# Nanobody designs against an aminotransferase class III-fold enzyme

The target was an aminotransferase class III-fold pyridoxal phosphate-dependent enzyme from a Candidatus Poseidoniales archaeon, possibly a single domain of it.

Target sequence: MTTNPRALETAVAVLGQITPELRTNIRERGNELVEKLTALAEKMPEIILKVQGTGLLCSAELDPETHQVVGFGQVEELCRTMGLGIIHGGKNALRFTPHFGITSEEIDLIIEIVERALIFHANDNS

Starting nanobody, numbered sequentially along the chain: QVQLQESGGGLVQPGGSLRLSCAASGTSIELHLMGWYRQAPGKERELVASINKSGNTLYAESVEGRFTISRDNVKNTLYLQMNSLKPEDTAMYYCRDYSGGSWGQGTQVTVSS

Here is the predicted structure of the unmutated complex.
């Protein structure tokens, strides 16, 4: 049995349980996450090539010439090691799926951890 | 390719210390991104400490403040100093050069009262 039909039924049930306050948080914190990741990308344009998001579903694509997302010692593992659970996707992207009640303080921590991982793995001899 | 040999594991009481060594041969590790991993029974191998080309370090939250990764370029050896050991630190420990290469046999650390 695939999870696709159940995923649609689960999404409908979850949306039916989401309070107005939680819907507002998803929208506002989702915008905040994309905005702060975009600001980070502007500080590191040769590392973070693209930031996209809808609600709290967000991604940051990295330049594979400087950083790999997947692999031993690579960005996903470094983030996870520092306590940030993220997943990978696309060709070379970090994907963020935070809980619906995420706070601005938690978003700041996400940005800090991602920045630390990227700086740690930056080309030291450049 | 680099060849890595871990040593220095053993049985130690909670609160004790061990220093793991990872002797490298086949190439210098001076400018390499390297790390220590551990694998407890029934769990996936996890990164516990890493050191970059400039010598800056990064630690798993569970070991920060207790473990110290370091590199001796003269001896071509990576170290992991483990202090204040806890039973949850019990695992097989492996070093890795991120330029590639195989995992070695590792060195067992057992923390038991």
């Amino acid at each position: 049995m695939t999870t696709n039909p159940r995923a649609l039924e689960t999404a409908v049930a979850v949306l039916g349980q989401i309070t107005p306050e939680l819907r507002t948080n998803i929208r506002e914190r989702g915008n905040e996450l994309v905005e702060k990741l975009t600001a980070l990308a502007e500080k590191m344009p040769e590392i973070i090539l693209k930031v996209q998001g809808t609600g709290l579903l967000c991604s940051a694509e990295l330049d594979p010439e400087t950083h790999q997302v997947v692999g031993f010692g690579q960005v996903e593992e470094l983030c996870r090691t520092m306590g940030l659970g993220i997943i990978h996707g696309g060709k070379n992207a970090l994907r963020f799926t935070p809980h619906f009640g995420i706070t601005s303080e938690e978003i700041d921590l996400i940005i800090e951890i991602v920045e630390r991982a990227l700086i740690f793995h930056a080309n030291d001899n450049s | 390719q680099v060849q890595l040999q871990e040593s220095g594991g053993g049985l130690v009481q909670p609160g004790g210390s061990l220093r793991l060594s990872c002797a490298a041969s086949g190439t210098s590790i001076e400018l390499h991104l390297m790390g220590w991993y551990r694998q407890a029974p029934g769990k996936e191998r996890e990164l516990v400490a890493s050191i970059n080309k400039s010598g800056n370090t990064l630690y798993a939250e569970s070991v920060e403040g207790r473990f110290t990764i370091s590199r001796d370029n003269v001896k071509n050896t990576l170290y992991l100093q483990m202090n204040s050991l806890k039973p949850e630190d019990t695992a097989m420990y492996y070093c890795r050069d991120y330029s590639g290469g195989s995992w070695g046999q590792g060195t067992q650390v057992t923390v038991s009262s």

All structures and outcomes here were predicted computationally, and none was checked by experiment.

## S50F and Y98V

In the starting design, the first template, binder Ser50 (CDR2) lay against target Phe120, and binder Tyr98 (CDR3) against target Phe72 and Gly73. With S50F and Y98V installed, the nanobody was predicted to be a far inferior binder. It had no reliable placement, and either crowding at 50 or the lost ring at 98 could have been responsible.

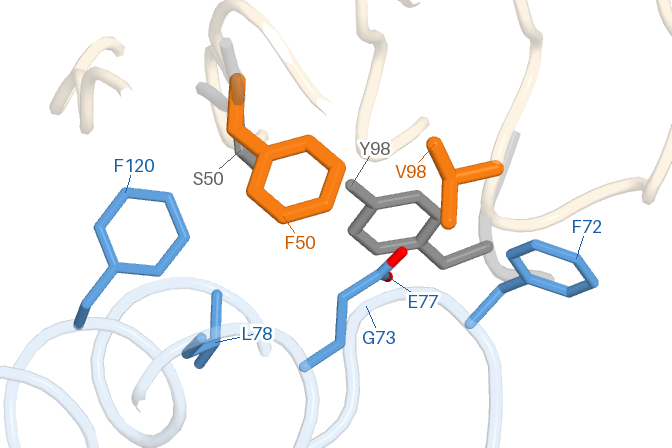
S50F and Y98V near target Phe72, Gly73 and Phe120, with old side chains gray, new ones orange and target residues blue. Here and below, any dashes link polar atoms that lie close in one sampled model; the description keeps to bonds found in a majority of the models.

## S50N and L58F

S50N again changed the serine beside target Phe120, while L58F replaced a CDR2 leucine nestled among target Leu78, Thr81, Met82 and Phe120. Binding was expected to decrease sharply relative to the template. The model could not settle on a complex, perhaps because both side chains grew where space was limited.

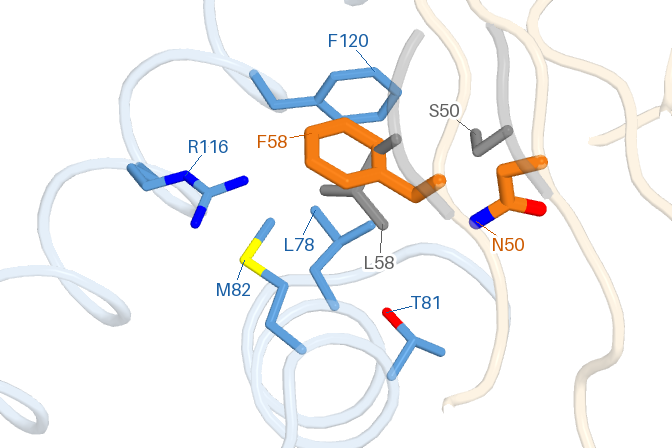
S50N and L58F with target Leu78, Thr81, Met82 and Phe120.

## S50F

This design changed only Ser50, the binder's small contact with target Phe120. With S50F in place, predicted binding fell steeply. No dependable pose emerged, so this substitution was damaging even without Y98V, probably because a second ring did not fit beside Phe120.

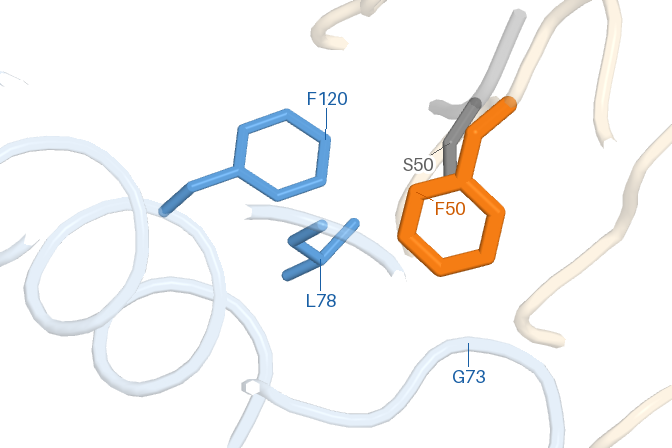
S50F with target Leu78 and Phe120.

## N52S and L58F

Binder Asn52 (CDR2) touched target Phe120 and hydrogen-bonded to its backbone. N52S shortened it, and L58F enlarged the leucine facing target Leu78 and Met82. The pair was predicted to give a much poorer binder, with no trustworthy placement. Serine may have fallen short of the backbone, but the two effects could not be separated.

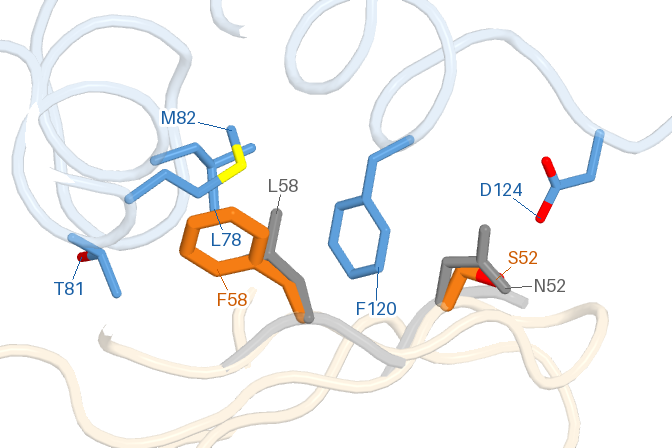
N52S and L58F, laid onto the template's pose, near target Leu78, Met82 and Phe120.

## I51L and L58G

I51L altered a CDR2 residue that only grazed target Phe120, and L58G removed the side chain lying across Leu78, Thr81, Met82 and Phe120. Binding was expected to drop well below the template's. The pose became uncertain. Lost hydrophobic contact at 58 was the likelier cause, though neither substitution was made alone.

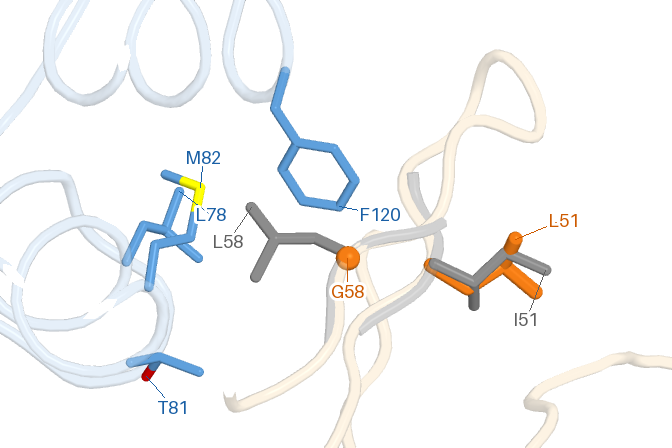
I51L and L58G, laid onto the template's pose, with target Leu78, Thr81, Met82 and Phe120.

## K53N and S54T

Both CDR2 residues hydrogen-bonded to target Asp124, Lys53 through its backbone. With K53N and S54T in place, modelled binding fell heavily, and the nanobody could not be placed with confidence. Losing a positive charge near the aspartate may have mattered, as may branching at 54.

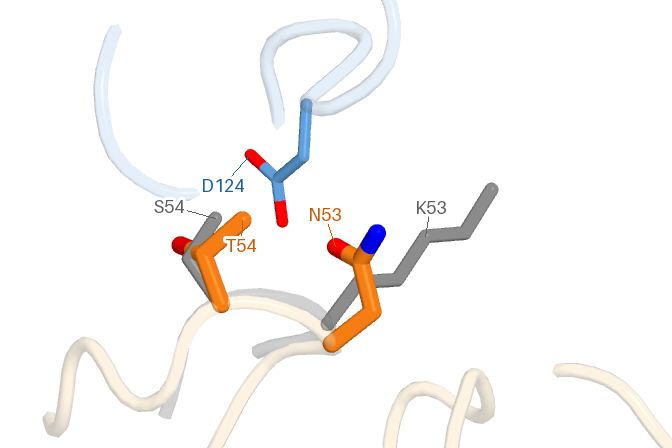
K53N and S54T, laid onto the template's pose, beside target Asp124.

## L33F and N56M

Binder Leu33 (CDR1) rested on target Phe120, which Asn56 (CDR2) only brushed. With L33F and N56M installed, the design was predicted to be a superior binder, and it became the template. Phe33 kept the Phe120 contact and reached Gly73, while Met56 lay against Ile119 and Phe120. Together they probably covered more of this nonpolar surface.

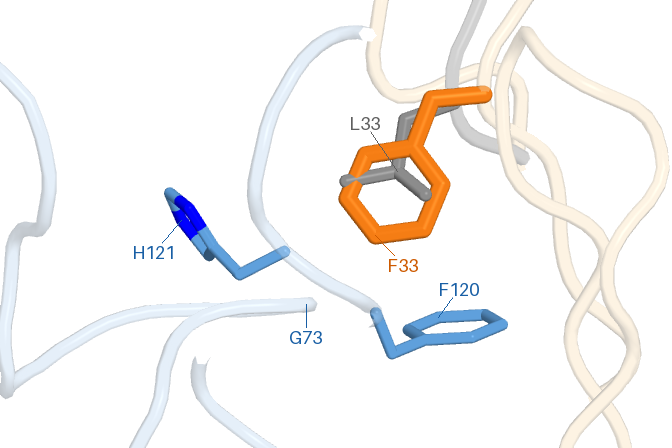
L33F with target Gly73, Phe120 and His121.

## R96V

In the new template, binder Arg96 (CDR3) made only glancing contact with target Phe72. With R96V, binding was expected to stay about level, and the template was kept. Val96 had no persistent target contact, suggesting that the arginine had contributed little here.

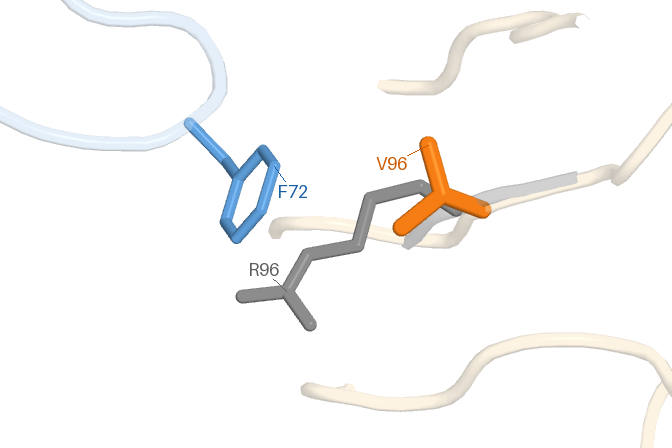
R96V beside target Phe72.

## F33L and L58E

F33L reverted the binder ring touching target Gly73 and Phe120, and L58E put an acid in place of the leucine facing Leu78 and Met82. Predicted binding fell far below the template's, and no credible pose remained. Since Leu33 had supported a pose in the starting design, a charge on the hydrophobic patch was the stronger suspect.

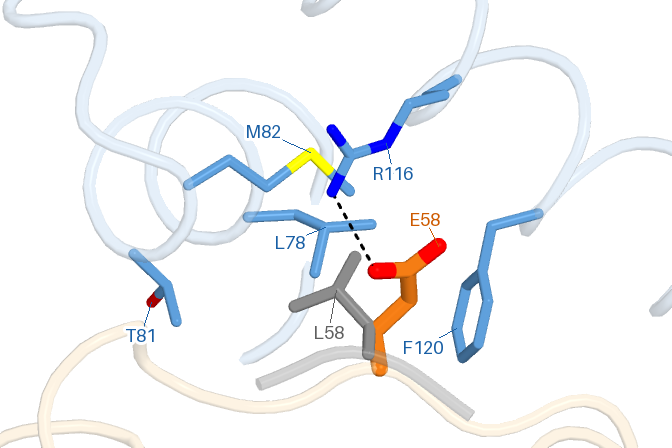
L58E among target Leu78, Thr81, Met82 and Phe120.

## L58Y

This design changed only binder Leu58, which contacted target Leu78, Thr81, Met82 and Phe120. With L58Y installed, the nanobody was predicted to be a greatly inferior binder. Its position was unresolved, possibly because a large, flat ring could not occupy the leucine's space.

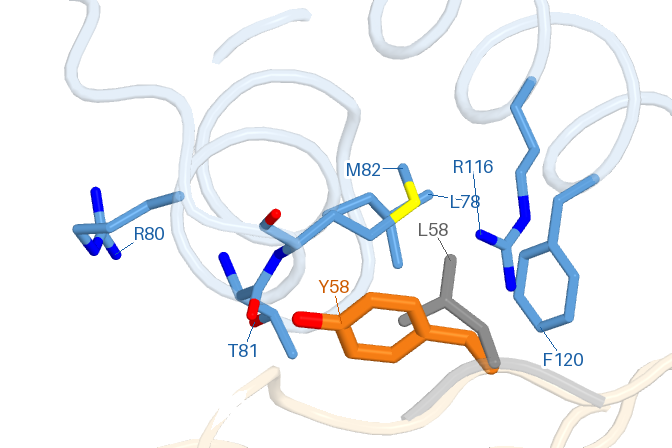
L58Y, laid onto the template's pose, near target Leu78, Thr81, Met82 and Phe120.

## L58T

L58T offered the same target patch a shorter, branched side chain with a hydroxyl. Binding was expected to decrease greatly relative to the template. No reliable complex formed in the model, and threonine probably lacked leucine's reach and nonpolar surface.

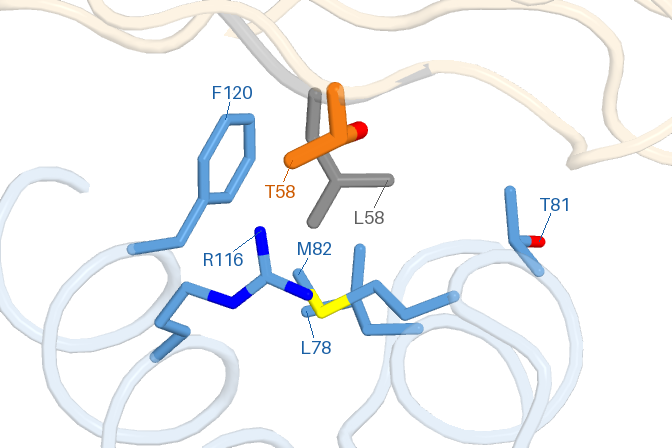
L58T with target Leu78, Thr81, Met82 and Phe120.

## L58A

L58A trimmed the binder leucine on that patch to a methyl group. With it in place, computed binding fell sharply and the pose was again uncertain. As larger and smaller replacements had both fared badly, the site seemed to need leucine's size and shape as well as its hydrophobicity.

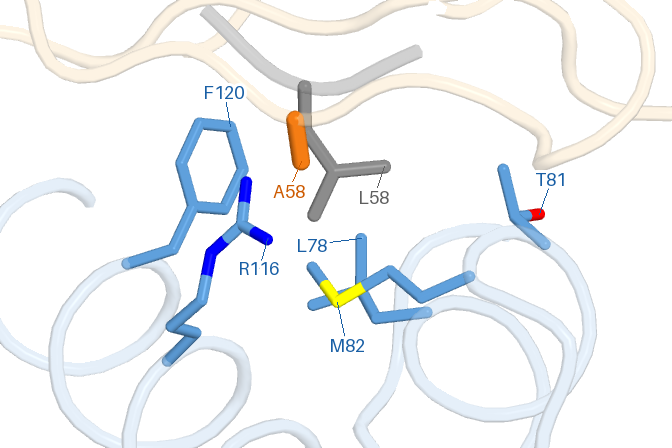
L58A with target Leu78, Thr81, Met82 and Phe120.

## I51V and T57V

Binder Ile51 and Thr57, both in CDR2, only skimmed target Phe120. With I51V and T57V installed, the design was predicted to be a roughly equivalent binder, and the template stayed. Both valines remained marginal to Phe120, so these conservative substitutions probably left the interface much as it was.

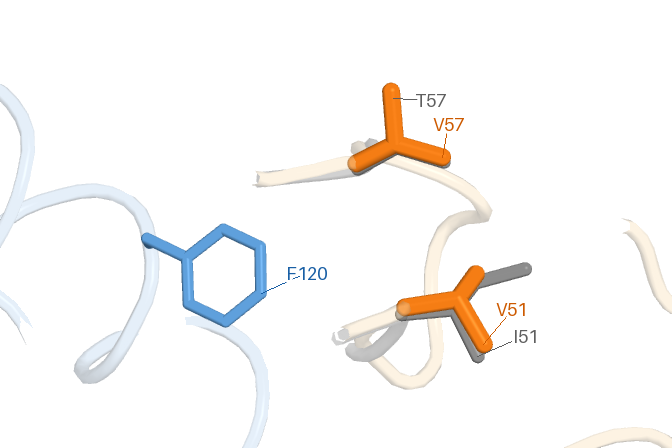
I51V and T57V near target Phe120.

## F33Y and S54R

Binder Phe33 touched target Gly73 and Phe120, while Ser54 no longer held a steady contact. With F33Y and S54R, binding was expected to increase, and this design became the template. Tyr33 kept both contacts, hydrogen-bonded to the Gly73 backbone and reached Asp124. Arg54 lay against target Asn123 and hydrogen-bonded to it. Either longer polar side chain could have contributed.

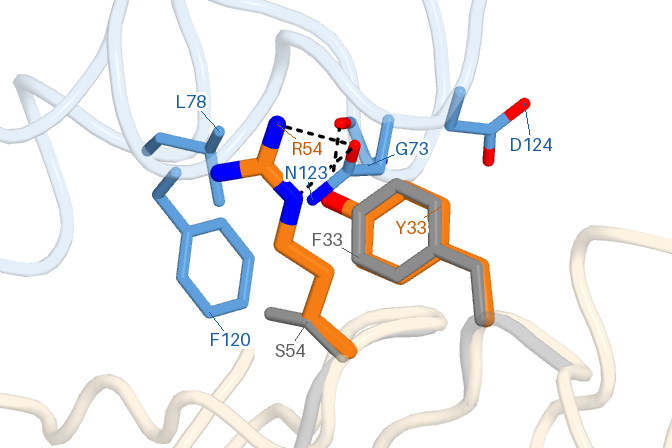
F33Y and S54R with target Gly73, Phe120, Asn123 and Asp124.

## Y33L and K53R

Binder Tyr33 linked target Gly73, Phe120 and Asp124, and Lys53 also leaned on Asp124. With Y33L and K53R in place, predicted binding fell, and the template was retained. Leu33 touched only Phe120, and Arg53 left Asp124 and just brushed Asn123. Binder Arg96 regained target Phe72, but this apparently did not offset the lost hydrogen bond and Asp124 contacts.

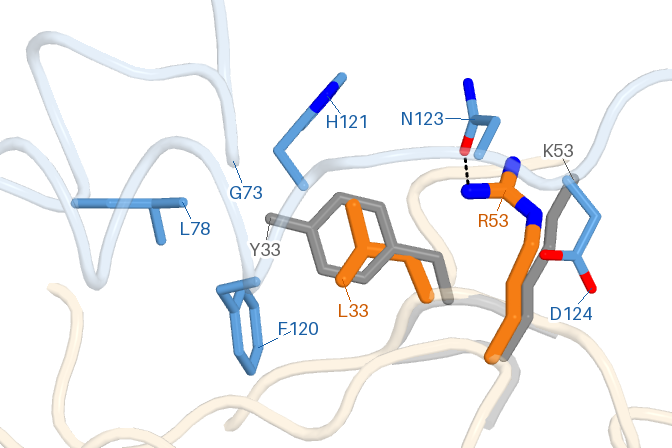
Y33L and K53R with target Gly73, Phe120, Asn123 and Asp124.

## Y33R

Y33R alone replaced the tyrosine that hydrogen-bonded to target Gly73 and touched Phe120 and Asp124. The design was predicted to be a superior binder and became the template. Arg33 preserved those interactions, adding a hydrogen bond to target His121 and a salt bridge with Asp124. Its long stem and charged tip probably suited a ring bordered by polar groups. Elsewhere, binder Met56, Glu61 and Arg96 picked up target Ile119, Gly83 and Phe72, respectively, while binder Leu47 lost target Glu77.

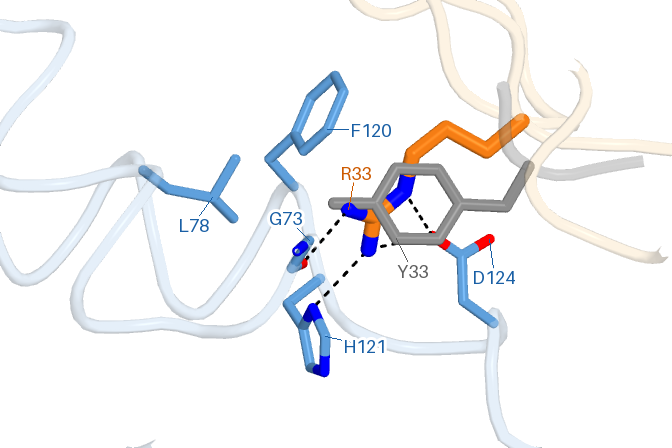
Y33R with target Gly73, Phe120, His121 and Asp124.

## R33E and S50G

R33E reversed the charge of the binder's salt-bridge partner for target Asp124, and S50G removed the side chain against Phe120. Binding was expected to decrease steeply relative to the template. Glu33 kept only a hydrogen bond to His121, and Gly50 scarcely met Phe120. Binder Lys53 lost Asp124, Tyr98 shifted from target Phe72 to Phe120, and Arg54 bonded to the target Ile119 backbone. Repulsion from Asp124 was a plausible cause, though S50G may have shared the blame.

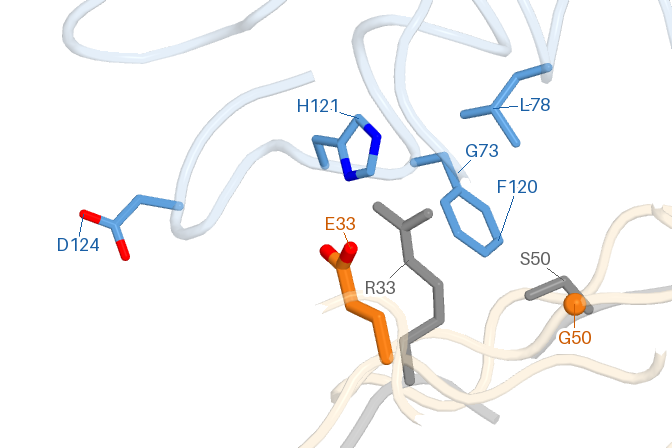
R33E and S50G with target Gly73, Phe120, His121 and Asp124.

## L58T with Arg33 and Arg54

In the current template, binder Leu58 still contacted target Leu78, Thr81, Met82 and Phe120. With L58T in place, predicted binding fell drastically, leaving no dependable pose. The added polar contacts apparently could not make up for the leucine.

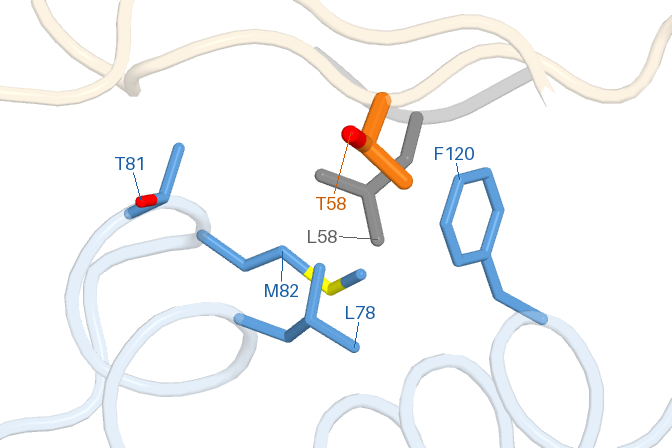
L58T in the Arg33 template, with target Leu78, Thr81, Met82 and Phe120.

## Final design

The best design was the template that followed Y33R, carrying L33R, S54R and N56M relative to the start. It was predicted to bind far better than the starting nanobody, and its interface was modelled with confidence.

Final sequence: QVQLQESGGGLVQPGGSLRLSCAASGTSIELHRMGWYRQAPGKERELVASINKRGMTLYAESVEGRFTISRDNVKNTLYLQMNSLKPEDTAMYYCRDYSGGSWGQGTQVTVSS

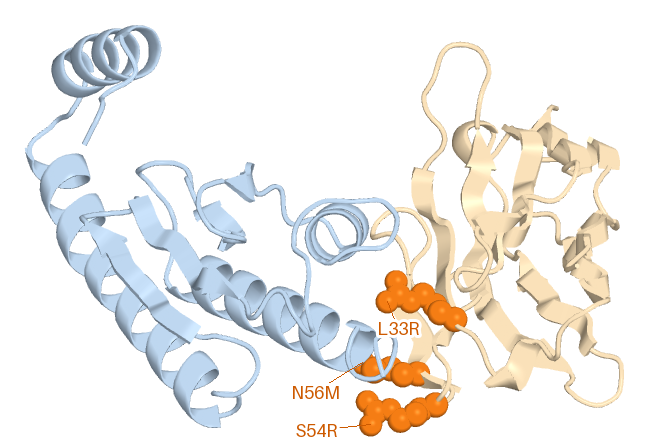
The final complex, with the target pale blue, the binder pale orange and the side chains that differ from the start as orange spheres.

## What the target wanted

The predictions favored a close fit around target Phe120 and the neighboring Leu78, Thr81 and Met82. Binder position 58 needed leucine: Tyr, Thr and Ala each abolished the modelled pose, as did designs containing Phe, Gly or Glu there. Small Ser50 and backbone-bonding Asn52 also met Phe120 and were best left alone, with the clearest evidence against a ring at 50. Hydrophobic Met56 extended the contact to target Ile119, though it was never tested singly.

At binder position 33, the predictions favored a long, positive hydrogen-bond donor, arginine, which joined target Gly73, Phe120, His121 and Asp124. Lys53 beside target Asp124 and Arg54 against Asn123 completed that edge, although their separate contributions were unresolved.

Binder Tyr37, Tyr98 and Trp103 surrounded target Phe72 with aromatic rings, Tyr37 also hydrogen-bonded to Glu77, and binder Leu47 and Glu61 met target Thr81. These positions were largely untested, while 51, 57 and 96 tolerated valine. Above all, the predictions argued against replacing Leu58, adding bulk at 50, or placing an acid at 33 near target Asp124.